The target is an RNA polymerase alpha subunit C-terminal domain-containing protein from Bacteroidota.

Target sequence: MIMNKQAQTHPIATLETTVEFREACRKHGFETFEELLEIQSEDLTGKYCFSMHNLMEFVEIARKLGLEDEIKEGDWW

Starting nanobody, numbered sequentially along the chain: QVQLVESGGGLVQAGDSLRLSCAASGRTFSKRRMGWFRQALGKEREFVAVISSSGGSTYYTDSVKGRFTISRDNAKNTVYLQMNSLKPEDTAVYYCARTLVAFPGGYFTEAMAGYWGQGTQVTVSS

Computed backbone of the complex, before any changes:
Amino acid sequence: MIMNKQAQTHPIATLETTVEFREACRKHGFETFEELLEIQSEDLTGKYCFSMHNLMEFVEIARKLGLEDEIKEGDWW
Amino acid sequence: QVQLVESGGGLVQAGDSLRLSCAASGRTFSKRRMGWFRQALGKEREFVAVISSSGGSTYYTDSVKGRFTISRDNAKNTVYLQMNSLKPEDTAVYYCARTLVAFPGGYFTEAMAGYWGQGTQVTVSS
């Protein structure tokens, strides 16, 4: 099931993030946290070049928002 | 939502074997990437092993390669860690967790994992 958008759209600009994280998102035109959740997390580091710190911050934000279950996993490493 | 319960720890001698189990209760175990981590007294929790959702791929930290085997039984919602040739250095509390994200090259940290249980103590005497 994909996330219900009625109550849970979170503009990245409104979140408490590092400058590095905001810049990684801006570089690729990501405006909401939900856009990141629609991408397999392994593609965030591959296709979208998120650093280790960006990825760890992504997980922390998801945890704080109660959205860990919405993280899309792959099988690669 | 996910409750993970580790079991099978104990006090053993160097060279002995133990098998740990991680039972998932609730609805959300299926098709999730799972891993084992451990925390020795006074140290940060460190990665031990990871298994893919299908069970087809595994990866181990260097210090346990050849001695530990991770496996899973998805019908039972259970992940296992077979620990052979135990050393005093393996003494730790062992945790299973979902490995929420992975960084290329098999790099796994506790910050990338979640749904921690209370763990099971493994103590290896010399």

All structures and binding outcomes here are computed, and none has been measured.

## Variant 1

What happens when the binder changes V to I at position 50 (CDR2), and A to Y at position 102 and G to M at position 106 (CDR3)?

Result: The variant comes out far behind the start in the prediction. I50 still touches target W77, M106 joins it, and Y102 rests against target E42, while binder V101 loses target F58. The added bulk may crowd the interface.

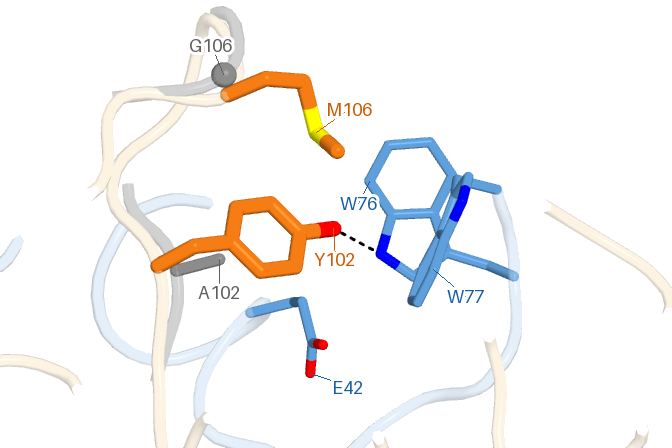
A to Y at 102 and G to M at 106 near target E42, W76 and W77, with old side chains gray, new ones orange and the target blue. Throughout, dashed lines are the polar contacts of just the one model drawn; only those that persist from model to model count as bonds in the text.

## Variant 2

How does the start respond to R to N at position 32 and R to S at position 33 (CDR1), plus A to G at position 102?

Result: These mutations are predicted to diminish binding. S33 hydrogen-bonds to target E73 and W77 but cannot replace arginine's salt bridge to target E42. Binder R98 also loses its bridge to E73, so weaker charge pairing is a plausible cause.

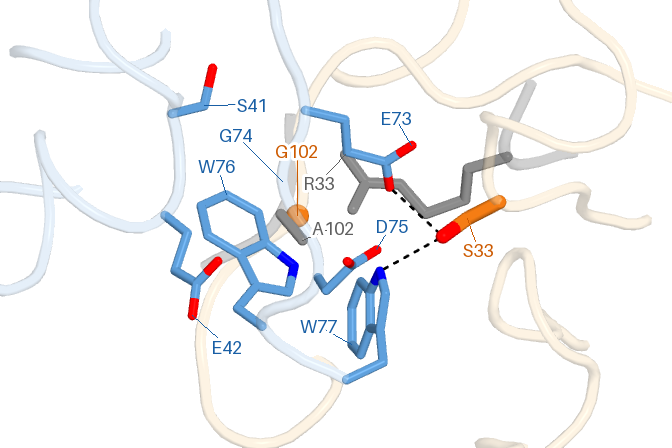
R to S at 33 and A to G at 102, with target E42, E73 and W77.

## Variant 3

What about R to Y at position 32 with P to L at position 104 (CDR3)?

Result: The pair scores below the start. Y32 gains a hydrogen bond to target D69, and L104 trades proline's packing on target T45 for a backbone hydrogen bond. These contacts leave the decline unexplained.

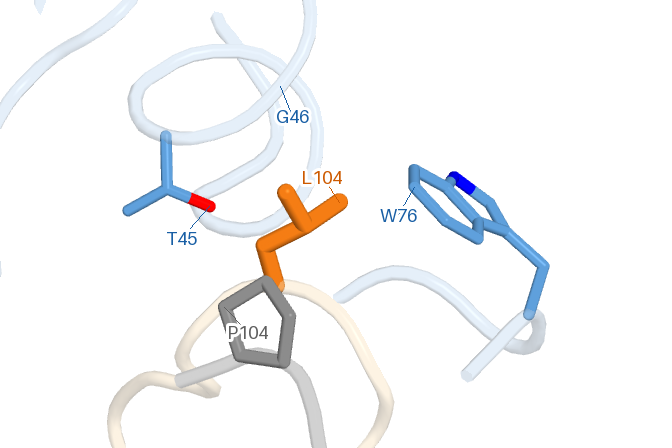
P to L at 104 beside target T45, G46 and W76.

## Variant 4

What follows from S to P at position 57 (CDR2), G to L at position 106 and Y to F at position 115 (CDR3)?

Result: The set is computed to be highly unfavorable, and no reliable placement emerges. Phenylalanine lacks the hydroxyl with which Y115 presumably bonds to target D69, though either other mutation could distort a loop.

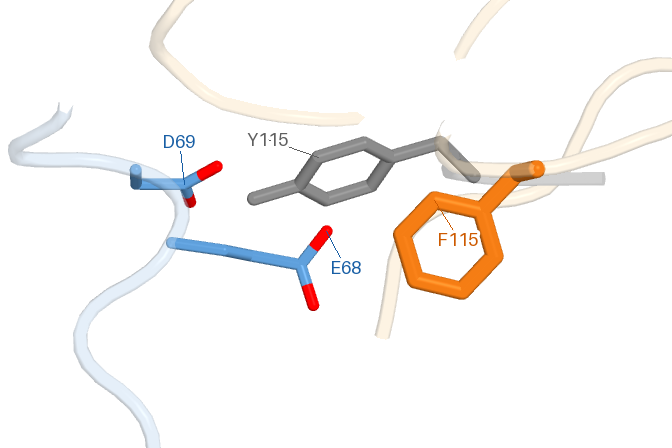
Y to F at 115 with target E68 and D69.

## Variant 5

How do I to F at position 51 and S to H at position 52 (CDR2) fare with P to A at position 104?

Result: They are predicted to destabilize the complex. The binder shifts, with F51 reaching target W76 and H52 leaving target D75 and W77 for E42. A104 retains target T45, but binder Y115 loses its bond to target D69, which may offset the gains.

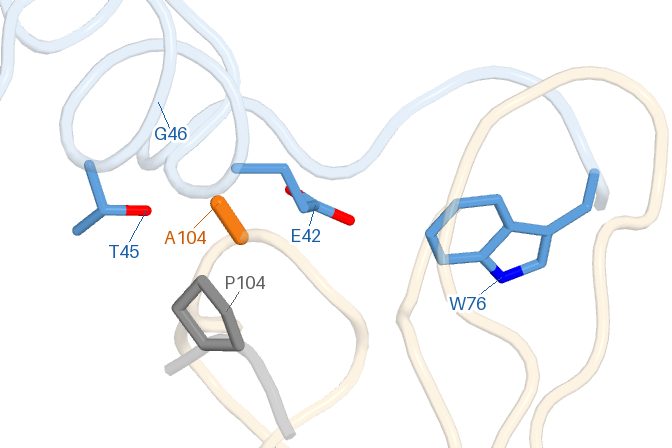
P to A at 104 near target E42, T45 and W76.

## Variant 6

What comes of R to Q at position 33 and Y to V at position 59 (CDR2)?

Result: This variant scores far below the start, and its position on the target is uncertain. Neutral glutamine cannot form the salt bridge to target E42, and valine lacks the ring that lay against target W77. Either loss could matter.

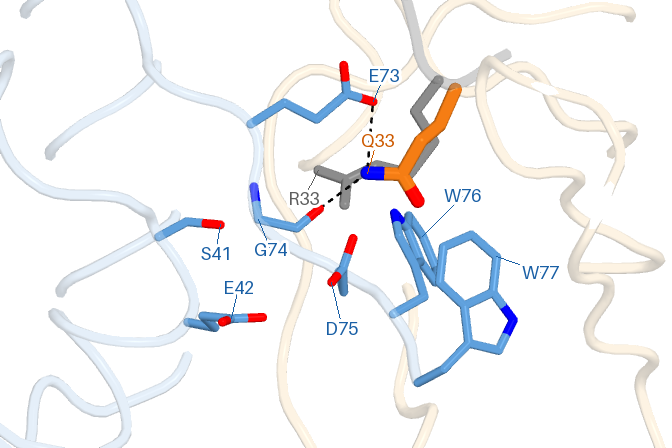
R to Q at 33 with target E42, E73 and W77.

## Variant 7

And R to T at position 33 with M to F at position 112 (CDR3)?

Result: The prediction puts it behind the start. F112 adds target V59 to methionine's contacts with M52 and M56. However, T33 has no bridge to target E42, and binder R98 loses its bridge to target E73, perhaps outweighing the extra packing.

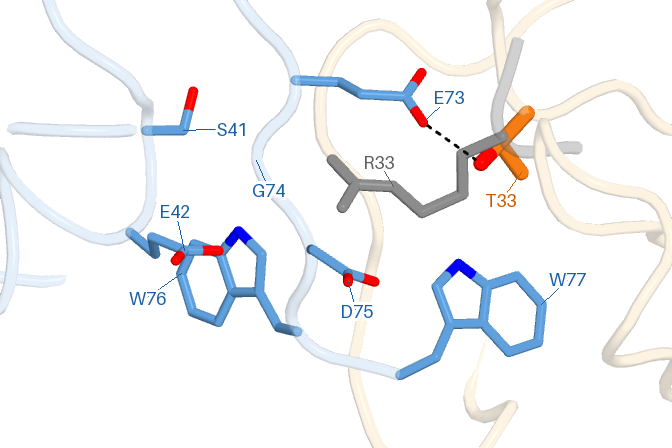
R to T at 33 with target E42, E73 and W77.

## Variant 8

What is the effect of R to K at position 33, with F to P at position 103 and F to M at position 108 (CDR3)?

Result: Binding is predicted to diminish sharply, with no dependable docking. Lysine keeps the charge, but two aromatic rings disappear: F103 covered target T45, S51, M52 and L55, and F108 touched target W77. The start remains the running best.

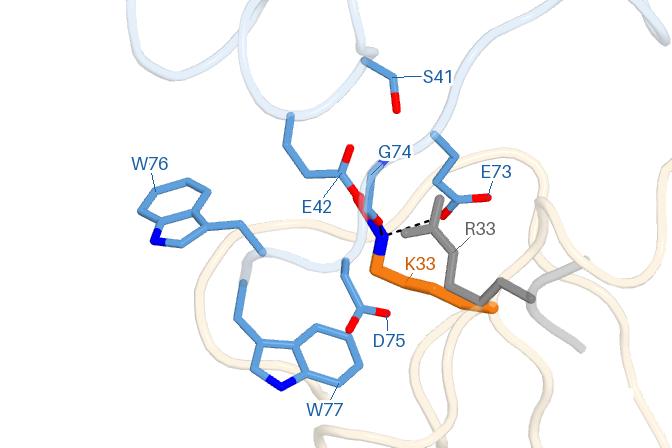
R to K at 33 with target E42, E73 and W77.

## Variant 9

How do S to M at position 57 and T to V at position 109 (CDR3) compare?

Result: They are computed to be unfavorable. M57 stays on target W77 and V109 reaches target M52 and L55, but the binder moves. Its V101 leaves target S41 and L55, and its L100 leaves target E68, so new packing seems to displace old.

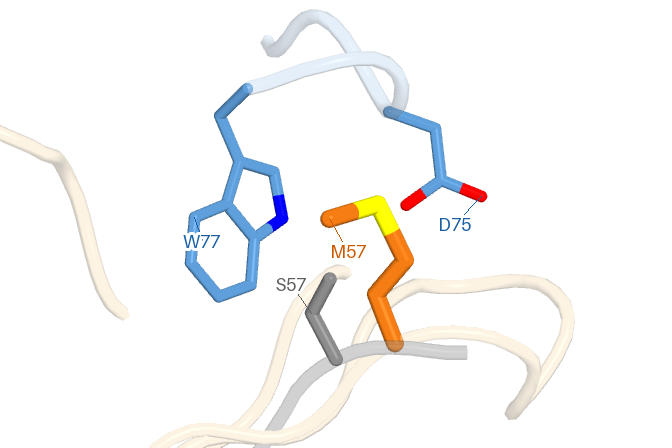
S to M at 57 beside target D75 and W77.

## Variant 10

What if CDR3 takes L to P at position 100, P to E at position 104 and G to K at position 114?

Result: The variant falls far behind in the prediction and finds no convincing pose. Previously, L100 lay against target E68 and P104 against target T45. Relocating a proline may reshape the loop, and K114 adds positive charge near target R63.

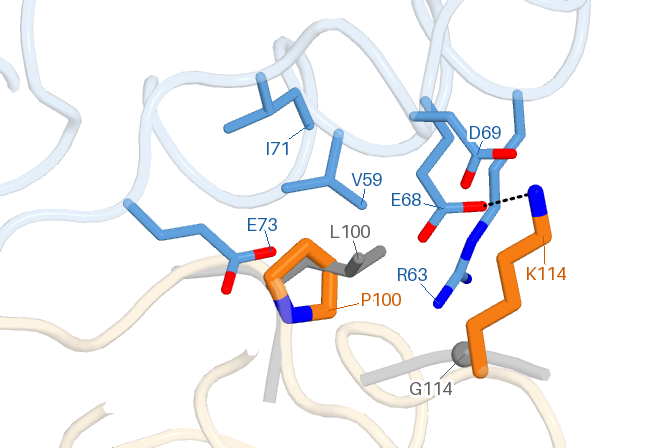
L to P at 100 and G to K at 114, with target R63, E68 and D69.

## Variant 11

How does T to S at position 58 (CDR2) work with T to A at position 99 and M to F at position 112 (CDR3)?

Result: The combination scores above the start and becomes the running best, carrying all three mutations forward. Positions 58 and 99 have little target contact before or after, while F112 sits on target L55 and M56 rather than M52 and M56. A ring plausibly suits this hydrophobic helix face. Variant 7 also had F112, but without R33, and neither isolates its effect.

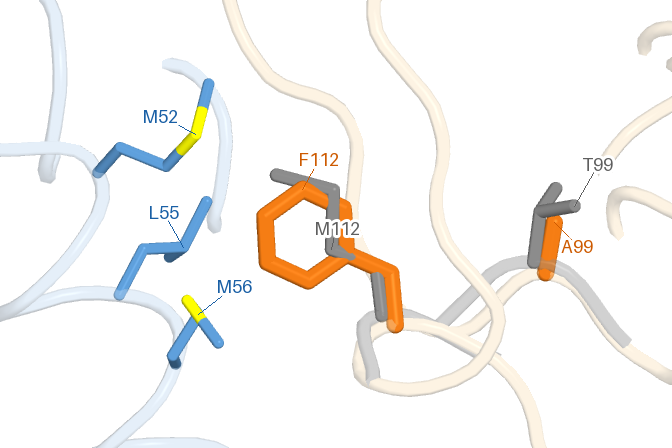
M to F at 112 and T to A at 99, with target M52, L55 and M56.

## Variant 12

On this background, what do A to G at position 102 and G to S at position 114 do?

Result: They are predicted to boost binding, and both enter the new running best. G102 gives up packing on target W77, while serine's hydroxyl lets position 114 hydrogen-bond with target R63 and E68. Binder R33 gains a hydrogen bond to target S41 and a salt bridge to E73. This richer polar network may explain the gain, though G102 alone is untested and also appeared in the lower-scoring variant 2.

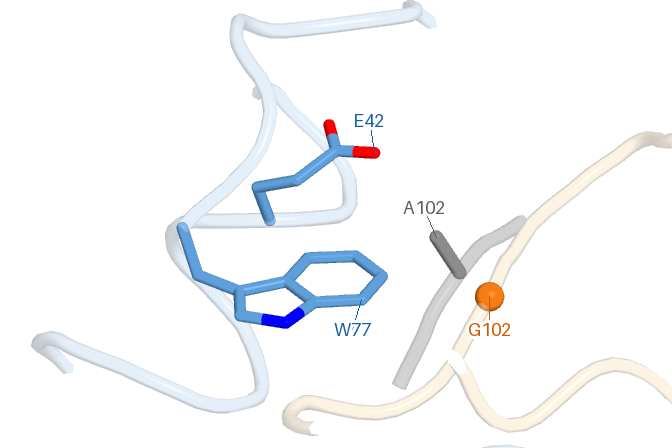
A to G at 102 near target E42 and W77.

## Variant 13

What happens with R to K at position 33, plus P to S at position 104 and G to V at position 105 (CDR3)?

Result: The complex is predicted to be strongly destabilized relative to the running best. K33 keeps a bridge to target E73 but misses S41 and E42, suggesting that arginine's branched tip matters beyond its charge. S104 loses target T45, although V105 gains contact with target W77.

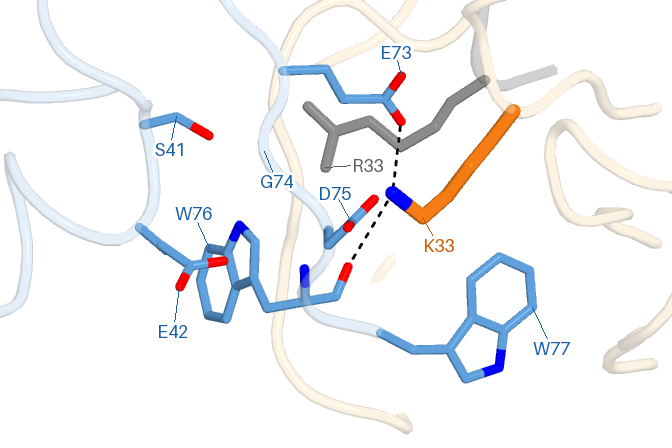
R to K at 33 with target S41, E42 and E73.

## Variant 14

How about G to I at position 106, F to L at position 112 and S to G at position 114?

Result: This scores far below the running best. The binder shifts, and I106 and L112 only graze target M52, whereas F112 covered M52, L55 and M56. G114 loses both hydrogen bonds. All three larger replacements for G106 have accompanied steep declines, hinting that glycine helps shape the loop.

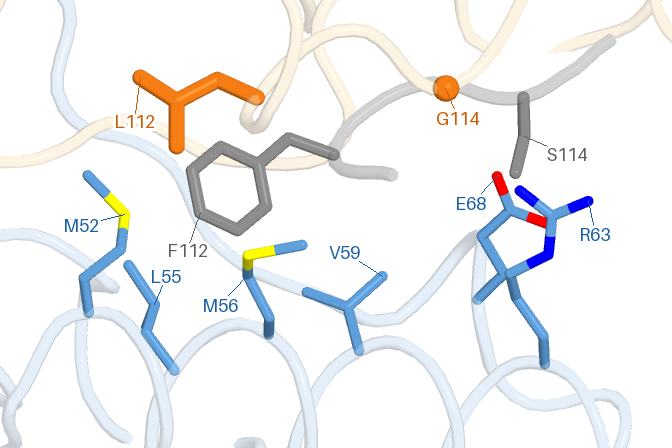
F to L at 112 and S to G at 114, with target M52, L55, M56, R63 and E68.

## Variant 15

What follows from R to N at position 32 and F to N at position 103?

Result: A large loss of binding is predicted. N32 drops arginine's hydrogen bond to the backbone of target D69. Small, polar N103 merely brushes target M52, probably leaving exposed the patch that phenylalanine covered.

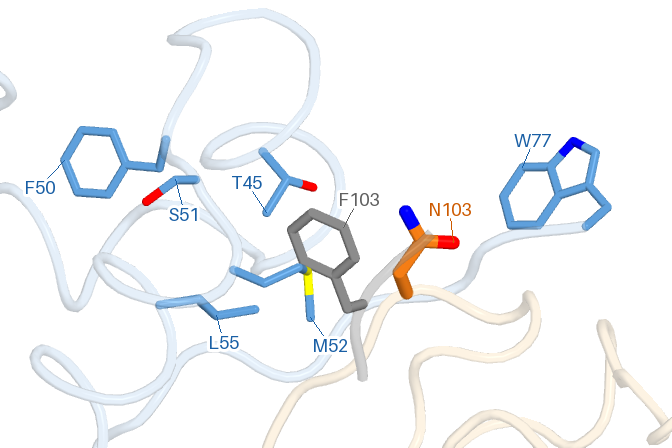
F to N at 103 with target T45, S51, M52 and L55.

## Variant 16

How do V to F at position 50, F to D at position 103 and Y to F at position 115 fare?

Result: They are computed to be very unfavorable, with no trustworthy pose. Aspartate would bring charge to target M52 and L55, F115 cannot hydrogen-bond to target D69, and F50 might crowd target W76, which valine touched.

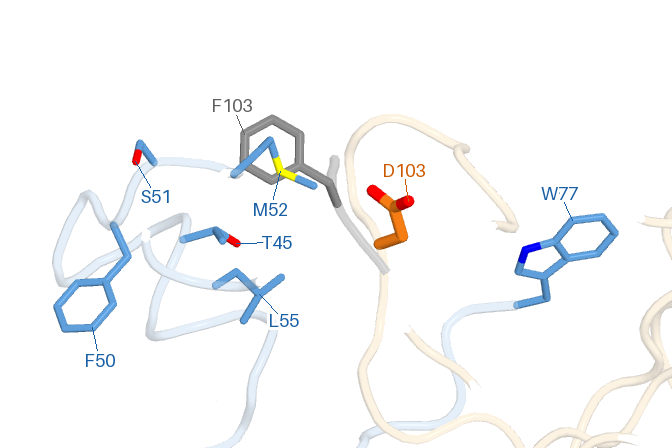
F to D at 103 with target T45, S51, M52 and L55.

## Variant 17

What about R to D at position 27 (CDR1), with Y to W at position 107 and F to T at position 108 (CDR3)?

Result: The variant comes out far behind in the prediction. D27 replaces a salt bridge to target D69 with likely repulsion. W107 loses tyrosine's contact with target M52, and T108 no longer reaches target W76 and W77.

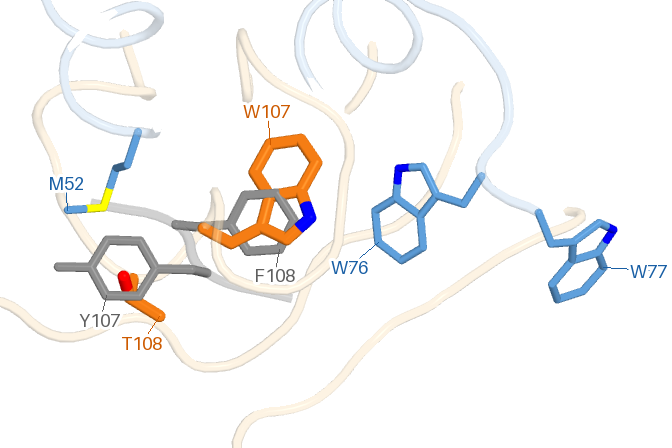
Y to W at 107 and F to T at 108, with target M52, W76 and W77.

## Variant 18

What comes of Y to G at position 59, F to W at position 103 and F to E at position 108?

Result: The set scores well below the running best. G59 and E108 give up aromatic packing on the target's terminal tryptophans. W103 keeps target T45 and M52 but loses S51 and L55, so a larger ring may fit less well.

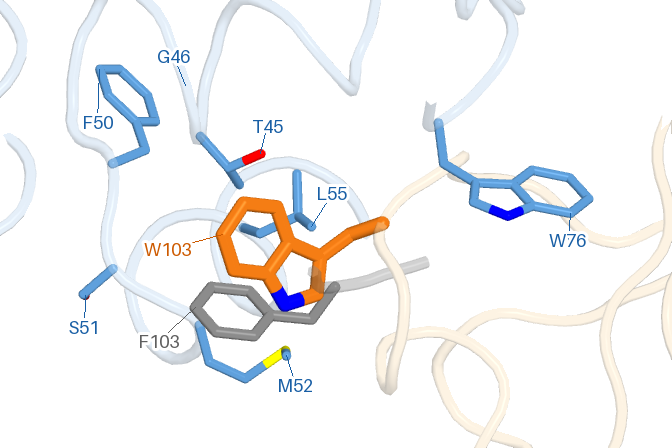
F to W at 103 with target T45, S51, M52 and L55.

## What the predictions favor

The best design overall is variant 12, which carries S58, A99, G102, F112 and S114. It scores above the start, with moderate confidence in its modelled interface.

Final sequence: QVQLVESGGGLVQAGDSLRLSCAASGRTFSKRRMGWFRQALGKEREFVAVISSSGGSSYYTDSVKGRFTISRDNAKNTVYLQMNSLKPEDTAVYYCARALVGFPGGYFTEAFASYWGQGTQVTVSS

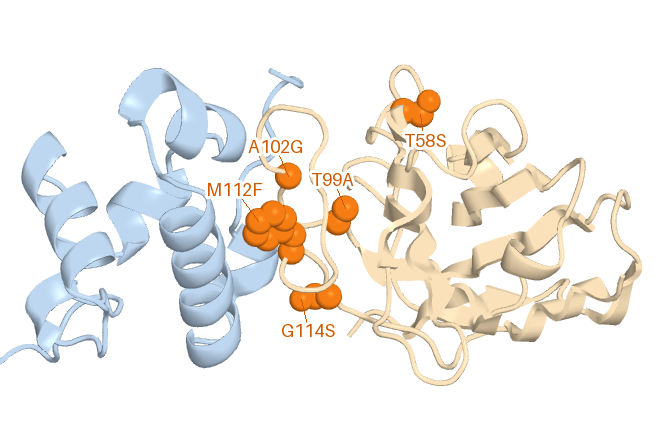
The final complex, with the target pale blue, the binder pale orange and side chains that differ from the start as orange spheres.

Because mutations came in groups, preferences at single positions are inferences. The predictions favor hydrophobic side chains on the target's helical patch around M52, L55, M56 and V59, supplied by binder V101, F103, Y107 and F112. They also favor covering target W76 and W77 with binder V50, Y59, P104 and F108.

The target's acidic residues appear to want arginine: binder R33 for E42 and E73, R27 for D69, and R98 for D69 and E73. Hydroxyl side chains at binder 114 and 115 complete the network with target R63, E68 and D69.

The predictions argue against replacing binder R33 (even with lysine) or F103, removing the rings at 59 and 108, adding bulk at 102 or 106, and placing negative charge beside target D69.